Side-chain changes in a minibinder against a CopG family transcriptional regulator

Our target is a CopG family transcriptional regulator: MKRDKVILTRVDEYIAERIEYITNNSKDIELTKSEVVRIILHAFFRSQKDKDFEKVRELAIKMRKGLL

Our starting binder has 91 residues: NKRVKLIKYVDNFIAKQGFSYDTAIVSFFSLTMVASVIERKKRAGLTKKQTRKKGRQALQILVEIFEFSPKDAKALKKAVDKLVDIVFEPN

Structure prediction before any mutation:
């Protein structure tokens, strides 16, 4: 599988620390931060299936209003 | 560190609920988002009471978006209240 797309974003400190926590506590299987982020994204899209578009849009609206 | 305490609380809470895989994923996502809201509101100078109101409002939005059952929403509300308590603990 090709993994040749790069997406850059900023995340708040809680999210960054959570990603770091997973990475640091997964050294036994040598997970990188990149793999952790990819796993989280994959899990989200699998869990939402064909409703991911709707959910992301509603989340984005609420985040922009400062409610999330 | 309060962020580590928040992370451990969320992980332990979800492990104890017996959620289905899909419910566990969206619960984890939801509590992570609410924890971020709570920290931002405290940093902005809101009181504990004001921050709890904002955290509960954020949770209600996520309950509606992800369609949590009433039982699961009730459990998540208790978790949100605990997240507020942790953030506002004396150092």
């Amino acid at each position: 599988m090709k993994r040749d797309k790069v997406i850059l974003t900023r995340v708040d400190e809680y999210i960054a620390e959570r990603i770091e926590y997973i990475t640091n506590n997964s050294k036994d299987i040598e997970l990188t931060k990149s793999e952790v982020v990819r796993i989280i994204l994959h899990a989200f899209f699998r869990s939402q299936k064909d409703k991911d578009f709707e959910k992301v849009r509603e989340l984005a609206i609420k985040m922009r209003k400062g409610l999330l | 560190n309060k962020r580590v305490k928040l992370i451990k609380y969320v992980d332990n809470f979800i492990a104890k609920q017996g959620f289905s895989y899909d419910t566990a994923i969206v619960s984890f996502f939801s509590l992570t988002m609410v924890a971020s809201v709570i920290e931002r509101k405290k940093r902005a100078g809101l009181t504990k009471k004001q921050t709890r109101k904002k955290g509960r409002q954020a949770l209600q939005i996520l309950v509606e978006i992800f369609e949590f059952s009433p039982k699961d929403a009730k459990a998540l509300k208790k978790a949100v209240d605990k997240l507020v308590d942790i953030v506002f603990e004396p150092n």

The site is largely helical. The binder's first helix lies against target E13, Y14, E17, R18 and Y21, while its second and third cover a hydrophobic patch around target F44 and L59 and reach the terminal L67 and L68. All structures and outcomes here come from computational predictions of the complex, not from measurements. Mutations are always in the binder, and each variant is compared with its parent, the best design so far.

1. With D22->E + V26->K + A35->T, the modelled interface is essentially unchanged. All three sit in helix 2. Positions 22 and 26 only graze the target before and after, which may explain their tolerance. Threonine, like alanine, rests against target Y14, although binder L6 loses that ring. We keep the parent.

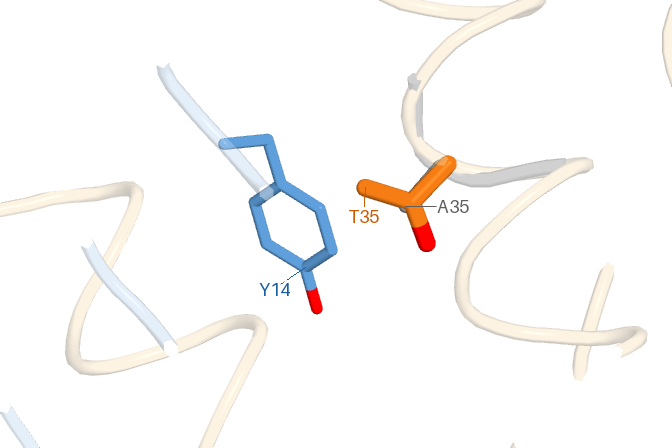
A35->T beside target Y14, with the old side chain gray, the new one orange and the target's residues blue. Only one of the repeated predictions is pictured each time, with dashes for its possible hydrogen bonds; the text goes by what most predictions agree on, which may be fewer bonds.

2. M33->R + F66->I + E67->R makes the modelled interface deteriorate sharply. In the parent, M33 meets target L59, M63 and L68, and F66 lies against target F44, Q48, K55 and L59. Adding charge and removing a ring could both disturb this packing, but the variant has no reliable placement to inspect.

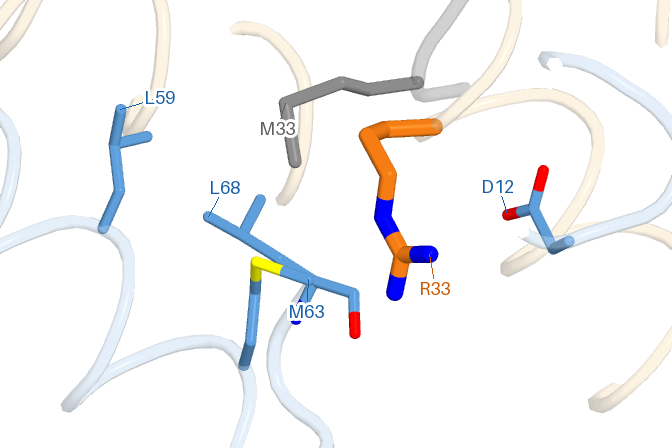
M33->R with target D12, L59, M63 and L68.

3. Next comes R3->H + F28->L + A35->T, and the modelled interface improves. In helix 1, histidine gives up arginine's salt bridges to target E13 and E17, but still touches both, hydrogen-bonds to E17 and adds target Y14. Position 28 draws back from target R18, while 35 stays on target Y14. We cannot divide the credit, and all three go forward.

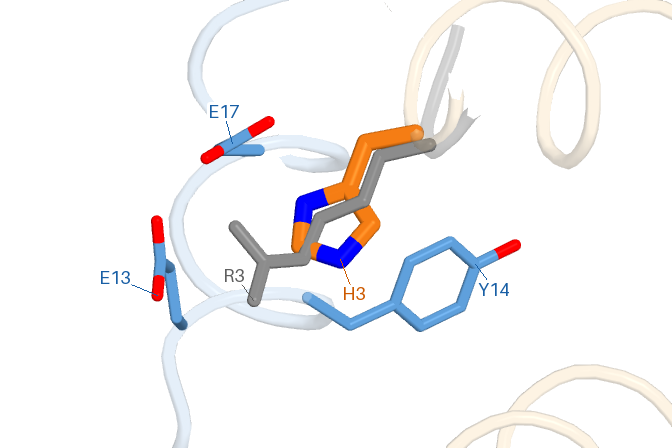
R3->H with target E13, Y14 and E17.

4. D22->A leaves the modelled interface about where it was. Aspartate rests against target S47 and alanine scarcely reaches it, so that contact seems to matter little in this parent. D22 stays.

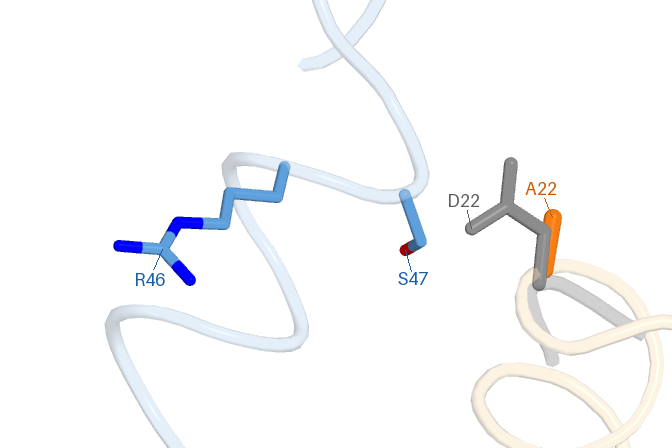
D22->A beside target R46 and S47.

5. With L28->I, the modelled interface holds steady. Both isomers only brush target R18, so moving the branch presumably has little to disturb. We retain leucine.

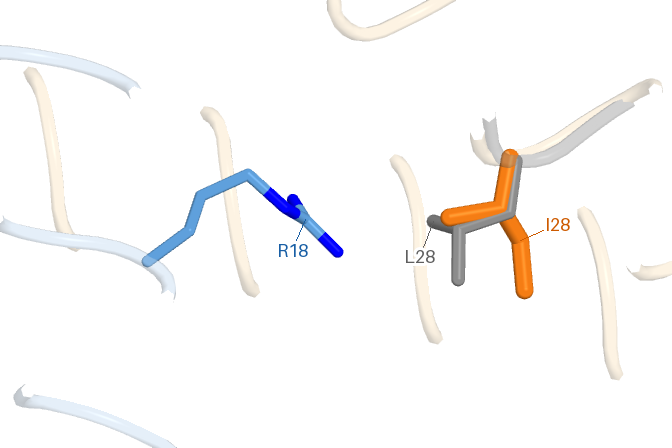
L28->I beside target R18.

6. On making V26->N, we see the modelled interface improve. Valine hardly reaches target S47 and Q48, whereas asparagine hydrogen-bonds to Q48. Nearby, binder D22 gains a hydrogen bond to target S47 and a salt bridge to target K49, although binder I65 loses its backbone bond to target K55. A small amide appears to suit this polar edge, and N26 is carried forward.

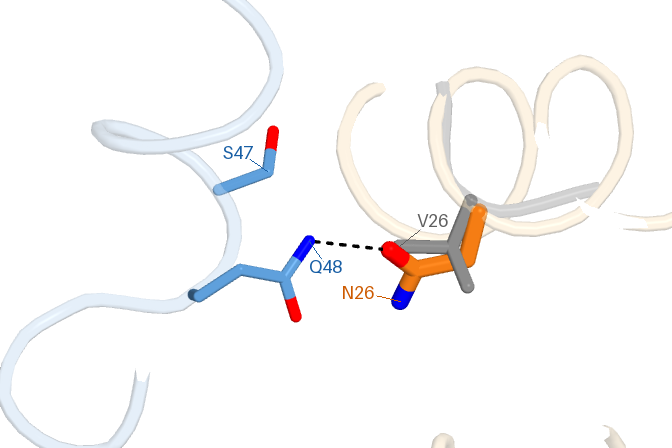
V26->N with target S47 and Q48.

7. For L6->Y + L62->A, the modelled interface deteriorates badly. The parent's leucines contact target Y14 and L68, respectively. Tyrosine might crowd the first site and alanine leave a gap at the second, but the predicted arrangement is too uncertain to tell. Both leucines stay.

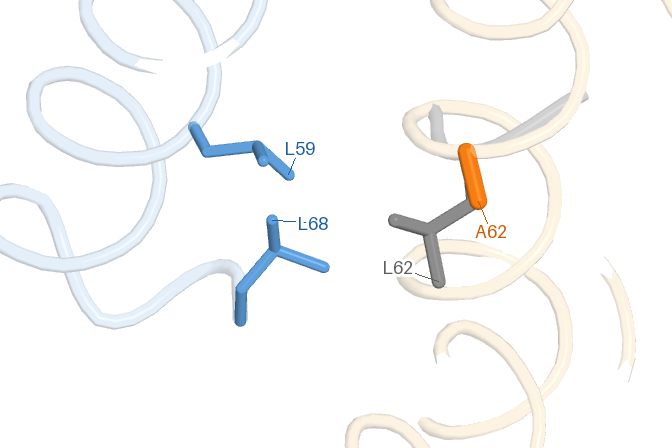
L62->A, laid onto the parent's pose, with target L59 and L68.

8. F29->M + S36->R + I61->L brings a large deterioration in the modelled interface. In the parent, F29 touches target F44 and L59, S36 hydrogen-bonds to target D12, and I61 meets target K62, L67 and L68. Three contact points change together and no dependable complex emerges, so the cause stays open.

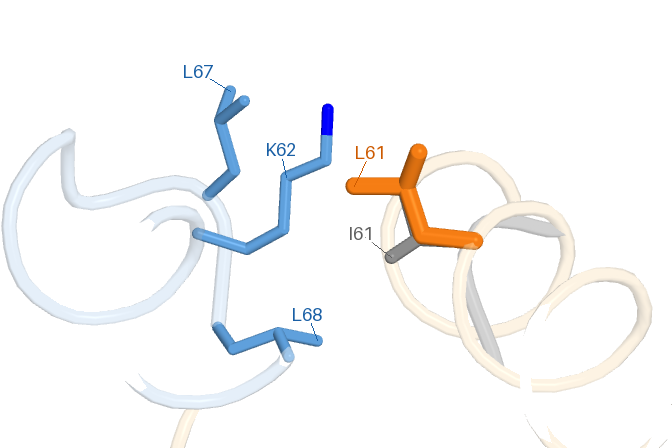
I61->L, superimposed on the parent's pose, with target K62, L67 and L68.

9. With F29->L + E39->F + A58->Y, the modelled interface deteriorates steeply. The new rings add packing, F39 on target Y14 and Y58 on target L67 and L68. However, position 29 loses target L59, binder M33 loses target L68, and binder D22 loses its hydrogen bond. Extra packing at the margins apparently cannot compensate, and the parent stands.

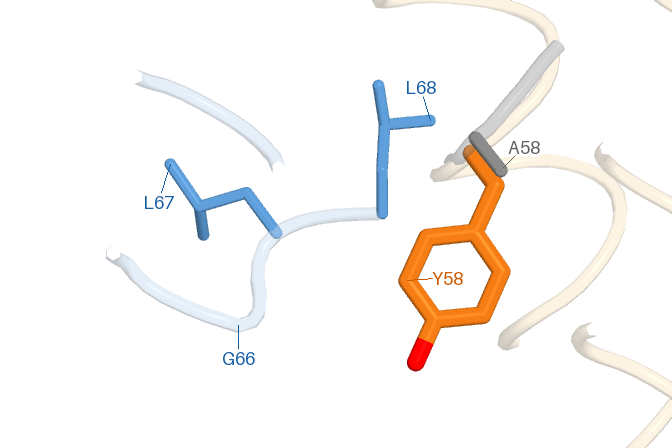
A58->Y beside target G66, L67 and L68.

10. Now take F29->I + E39->L + I65->F: the modelled interface deteriorates greatly. Binder L39 gains target Y14, and F65 spreads onto target F44, Q48 and V56. Yet position 29 again loses target L59, and binder D22 lets go of target S47 and K49. Shrinking F29 is a recurring suspect, though never tested alone.

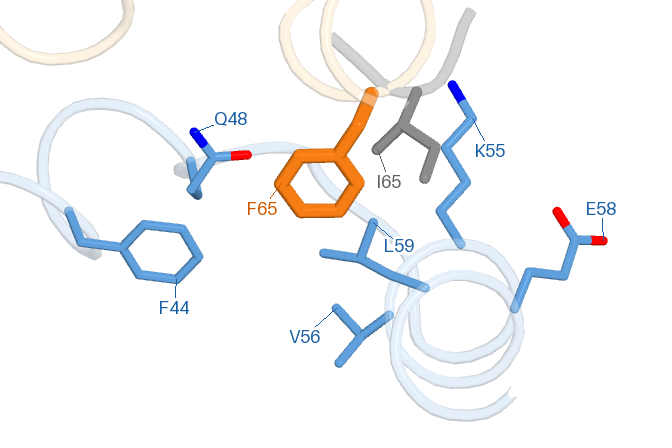
I65->F among target F44, Q48, K55, V56, E58 and L59.

11. H3->L + V37->F improves the modelled interface. Leucine keeps histidine's three neighbors without the hydrogen bond, and binder I7 gains target E17. In helix 2, valine touches only target L68, while phenylalanine spans L67 as well, plausibly covering this hydrophobic tail better. Both mutations enter the parent.

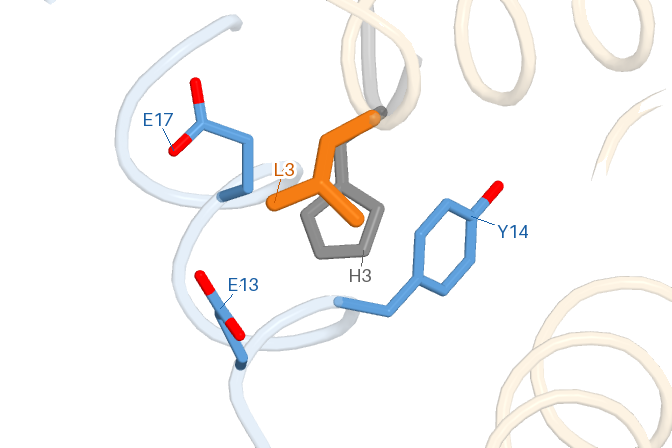
H3->L with target E13, Y14 and E17.

12. Under L3->N + M33->F, the modelled interface deteriorates severely. Asparagine offers less hydrophobic surface to target Y14, and a rigid ring may not fit where flexible methionine meets target L59 and L68. These remain guesses, because the binder cannot be placed with confidence. Neither mutation is kept.

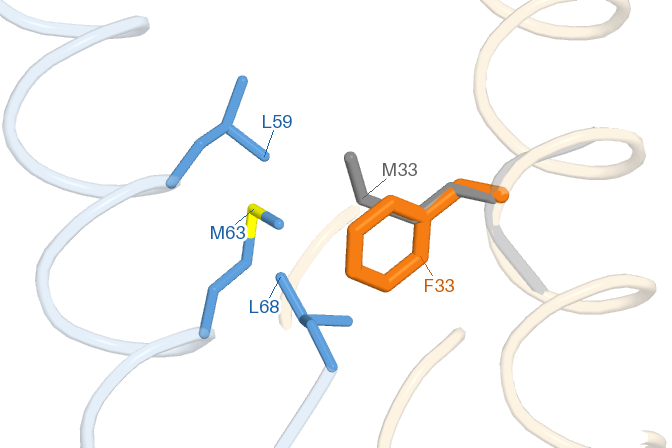
M33->F, overlaid on the parent's pose, with target L59, M63 and L68.

13. I7->Y + F29->T + F37->L causes the modelled interface to deteriorate heavily. Position 7 keeps target R18 and Y21 but loses Y14 and E17, and binder D11 loses its salt bridge to target R18. The smaller residues at 29 and 37 give up target L59 and L67, respectively. Any of these losses could contribute.

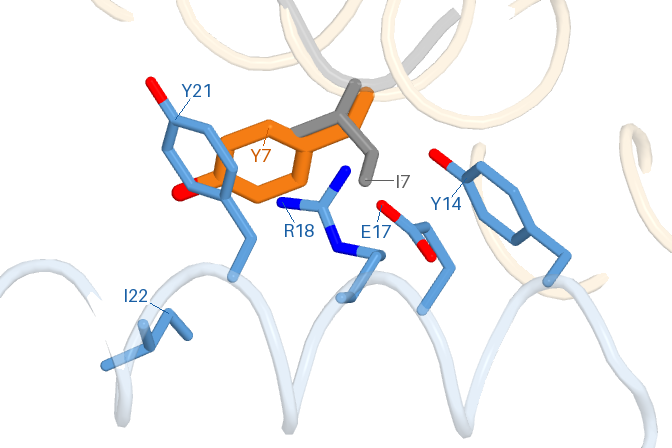
I7->Y among target Y14, E17, R18, Y21 and I22.

14. With F37->W + L62->I, the modelled interface deteriorates. Tryptophan hydrogen-bonds to the backbone of target L68 but leaves L67, and binder R40 loses its own bond to that backbone. Position 62 still touches target L68, whereas binder M33 no longer does. The larger ring may unsettle its neighbors, though isoleucine could share the blame. We keep the parent.

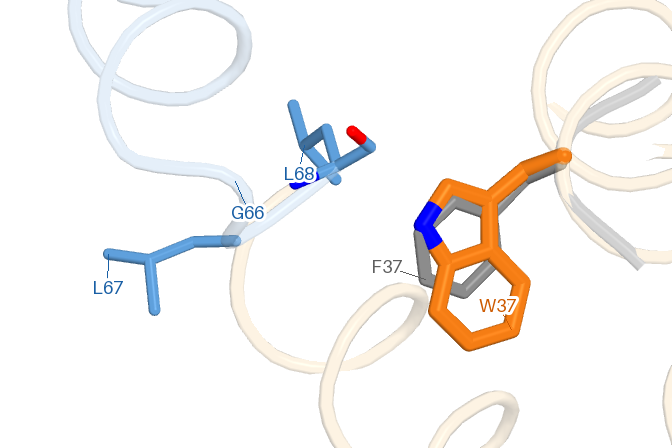
F37->W beside target G66, L67 and L68.

15. After Y21->A + I65->W, the modelled interface deteriorates sharply. Binder Y21 only skims target A43, R46 and S47, and alanine makes no lasting contact. In helix 3, tryptophan trades target E58 for V56. Binder D22 also loses its polar bonds and binder M33 loses target L59, suggesting a disturbance beyond the mutated sites.

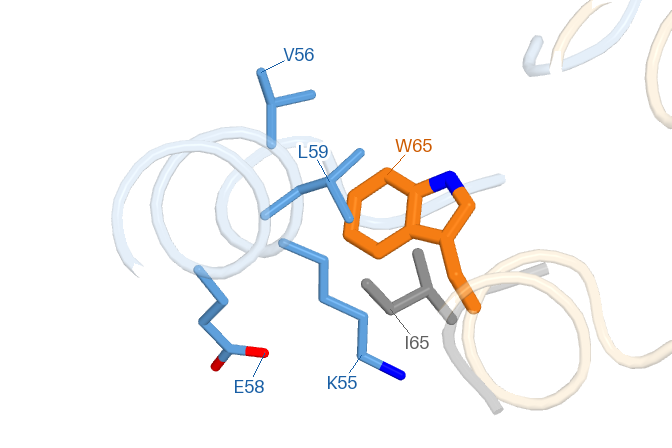
I65->W with target K55, V56, E58 and L59.

16. L3->H makes no appreciable difference to the modelled interface. The hydrogen bond to target E17 returns, while binder I7 loses its contact there. Since the two side chains seem interchangeable, V37->F probably accounts for the gain in variant 11. Leucine stays.

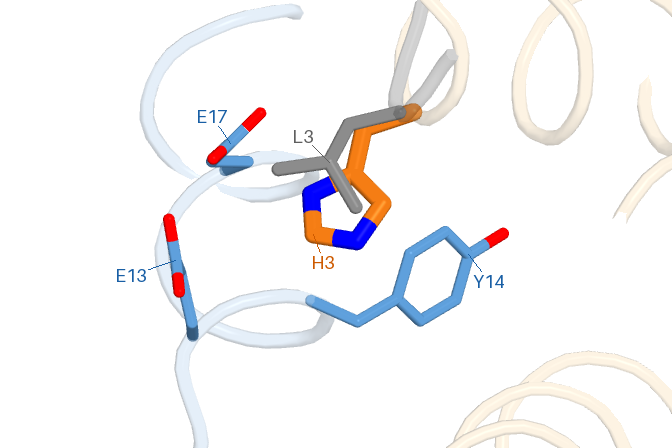
L3->H with target E13, Y14 and E17.

17. For I25->V + N26->Y, we see the modelled interface deteriorate greatly. The shorter valine loses target A43. Tyrosine replaces the hydrogen bond to target Q48 with one to the backbone of target S47, and binder F66 loses target Q48 and L59. Either lost packing or added bulk could be responsible, and neither mutation goes forward.

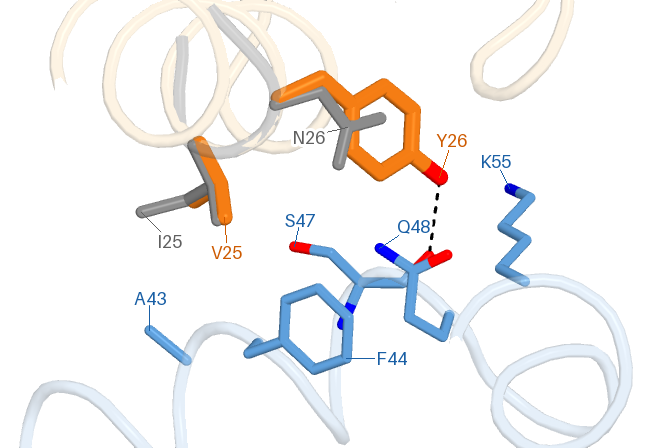
I25->V + N26->Y with target A43, F44, S47, Q48 and K55.

The best design overall is variant 11: NKLVKLIKYVDNFIAKQGFSYDTAINSLFSLTMVTSFIERKKRAGLTKKQTRKKGRQALQILVEIFEFSPKDAKALKKAVDKLVDIVFEPN

Relative to the start, it carries R3->L + V26->N + F28->L + A35->T + V37->F. Its modelled interface is much improved and is predicted with confidence.

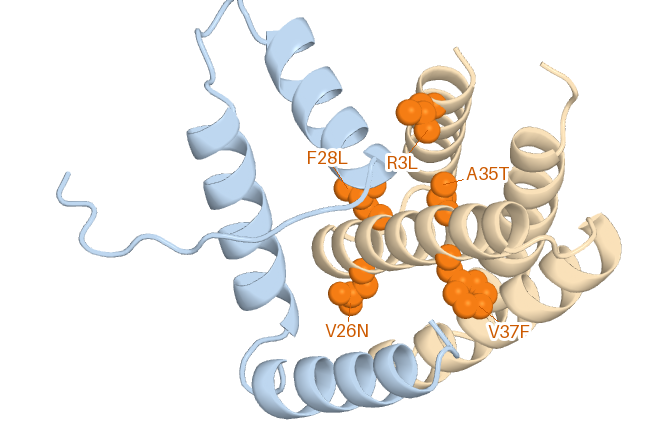
The whole final complex, with the target pale blue, the binder pale orange and side chains that differ from the start as orange spheres.

So what does this target want? The predictions favor a hydrophobic center, with binder F29 and F66 against target F44 and L59, flanked by binder I25, M33 and I65. For the target's L67 and L68 tail, they favor phenylalanine at 37, accompanied by binder I61, L62 and a hydrogen bond from R40. Around target Y14 and R18, the favored binder has leucine or histidine at 3, aliphatic residues at 6 and 7, and aspartate at 11. At the target's polar S47 to K49 edge, asparagine at 26 has the clearest support of any single mutation.

The predictions disfavor variants that shrink F29, put charge or a ring at 33, or add aromatic bulk at 7, 26 or 65, and to a lesser degree the one with tryptophan at 37. Each of those warnings comes from combined mutations, so we hold them loosely. Together they suggest that a new contact is seldom worth having if the central packing is lost with it.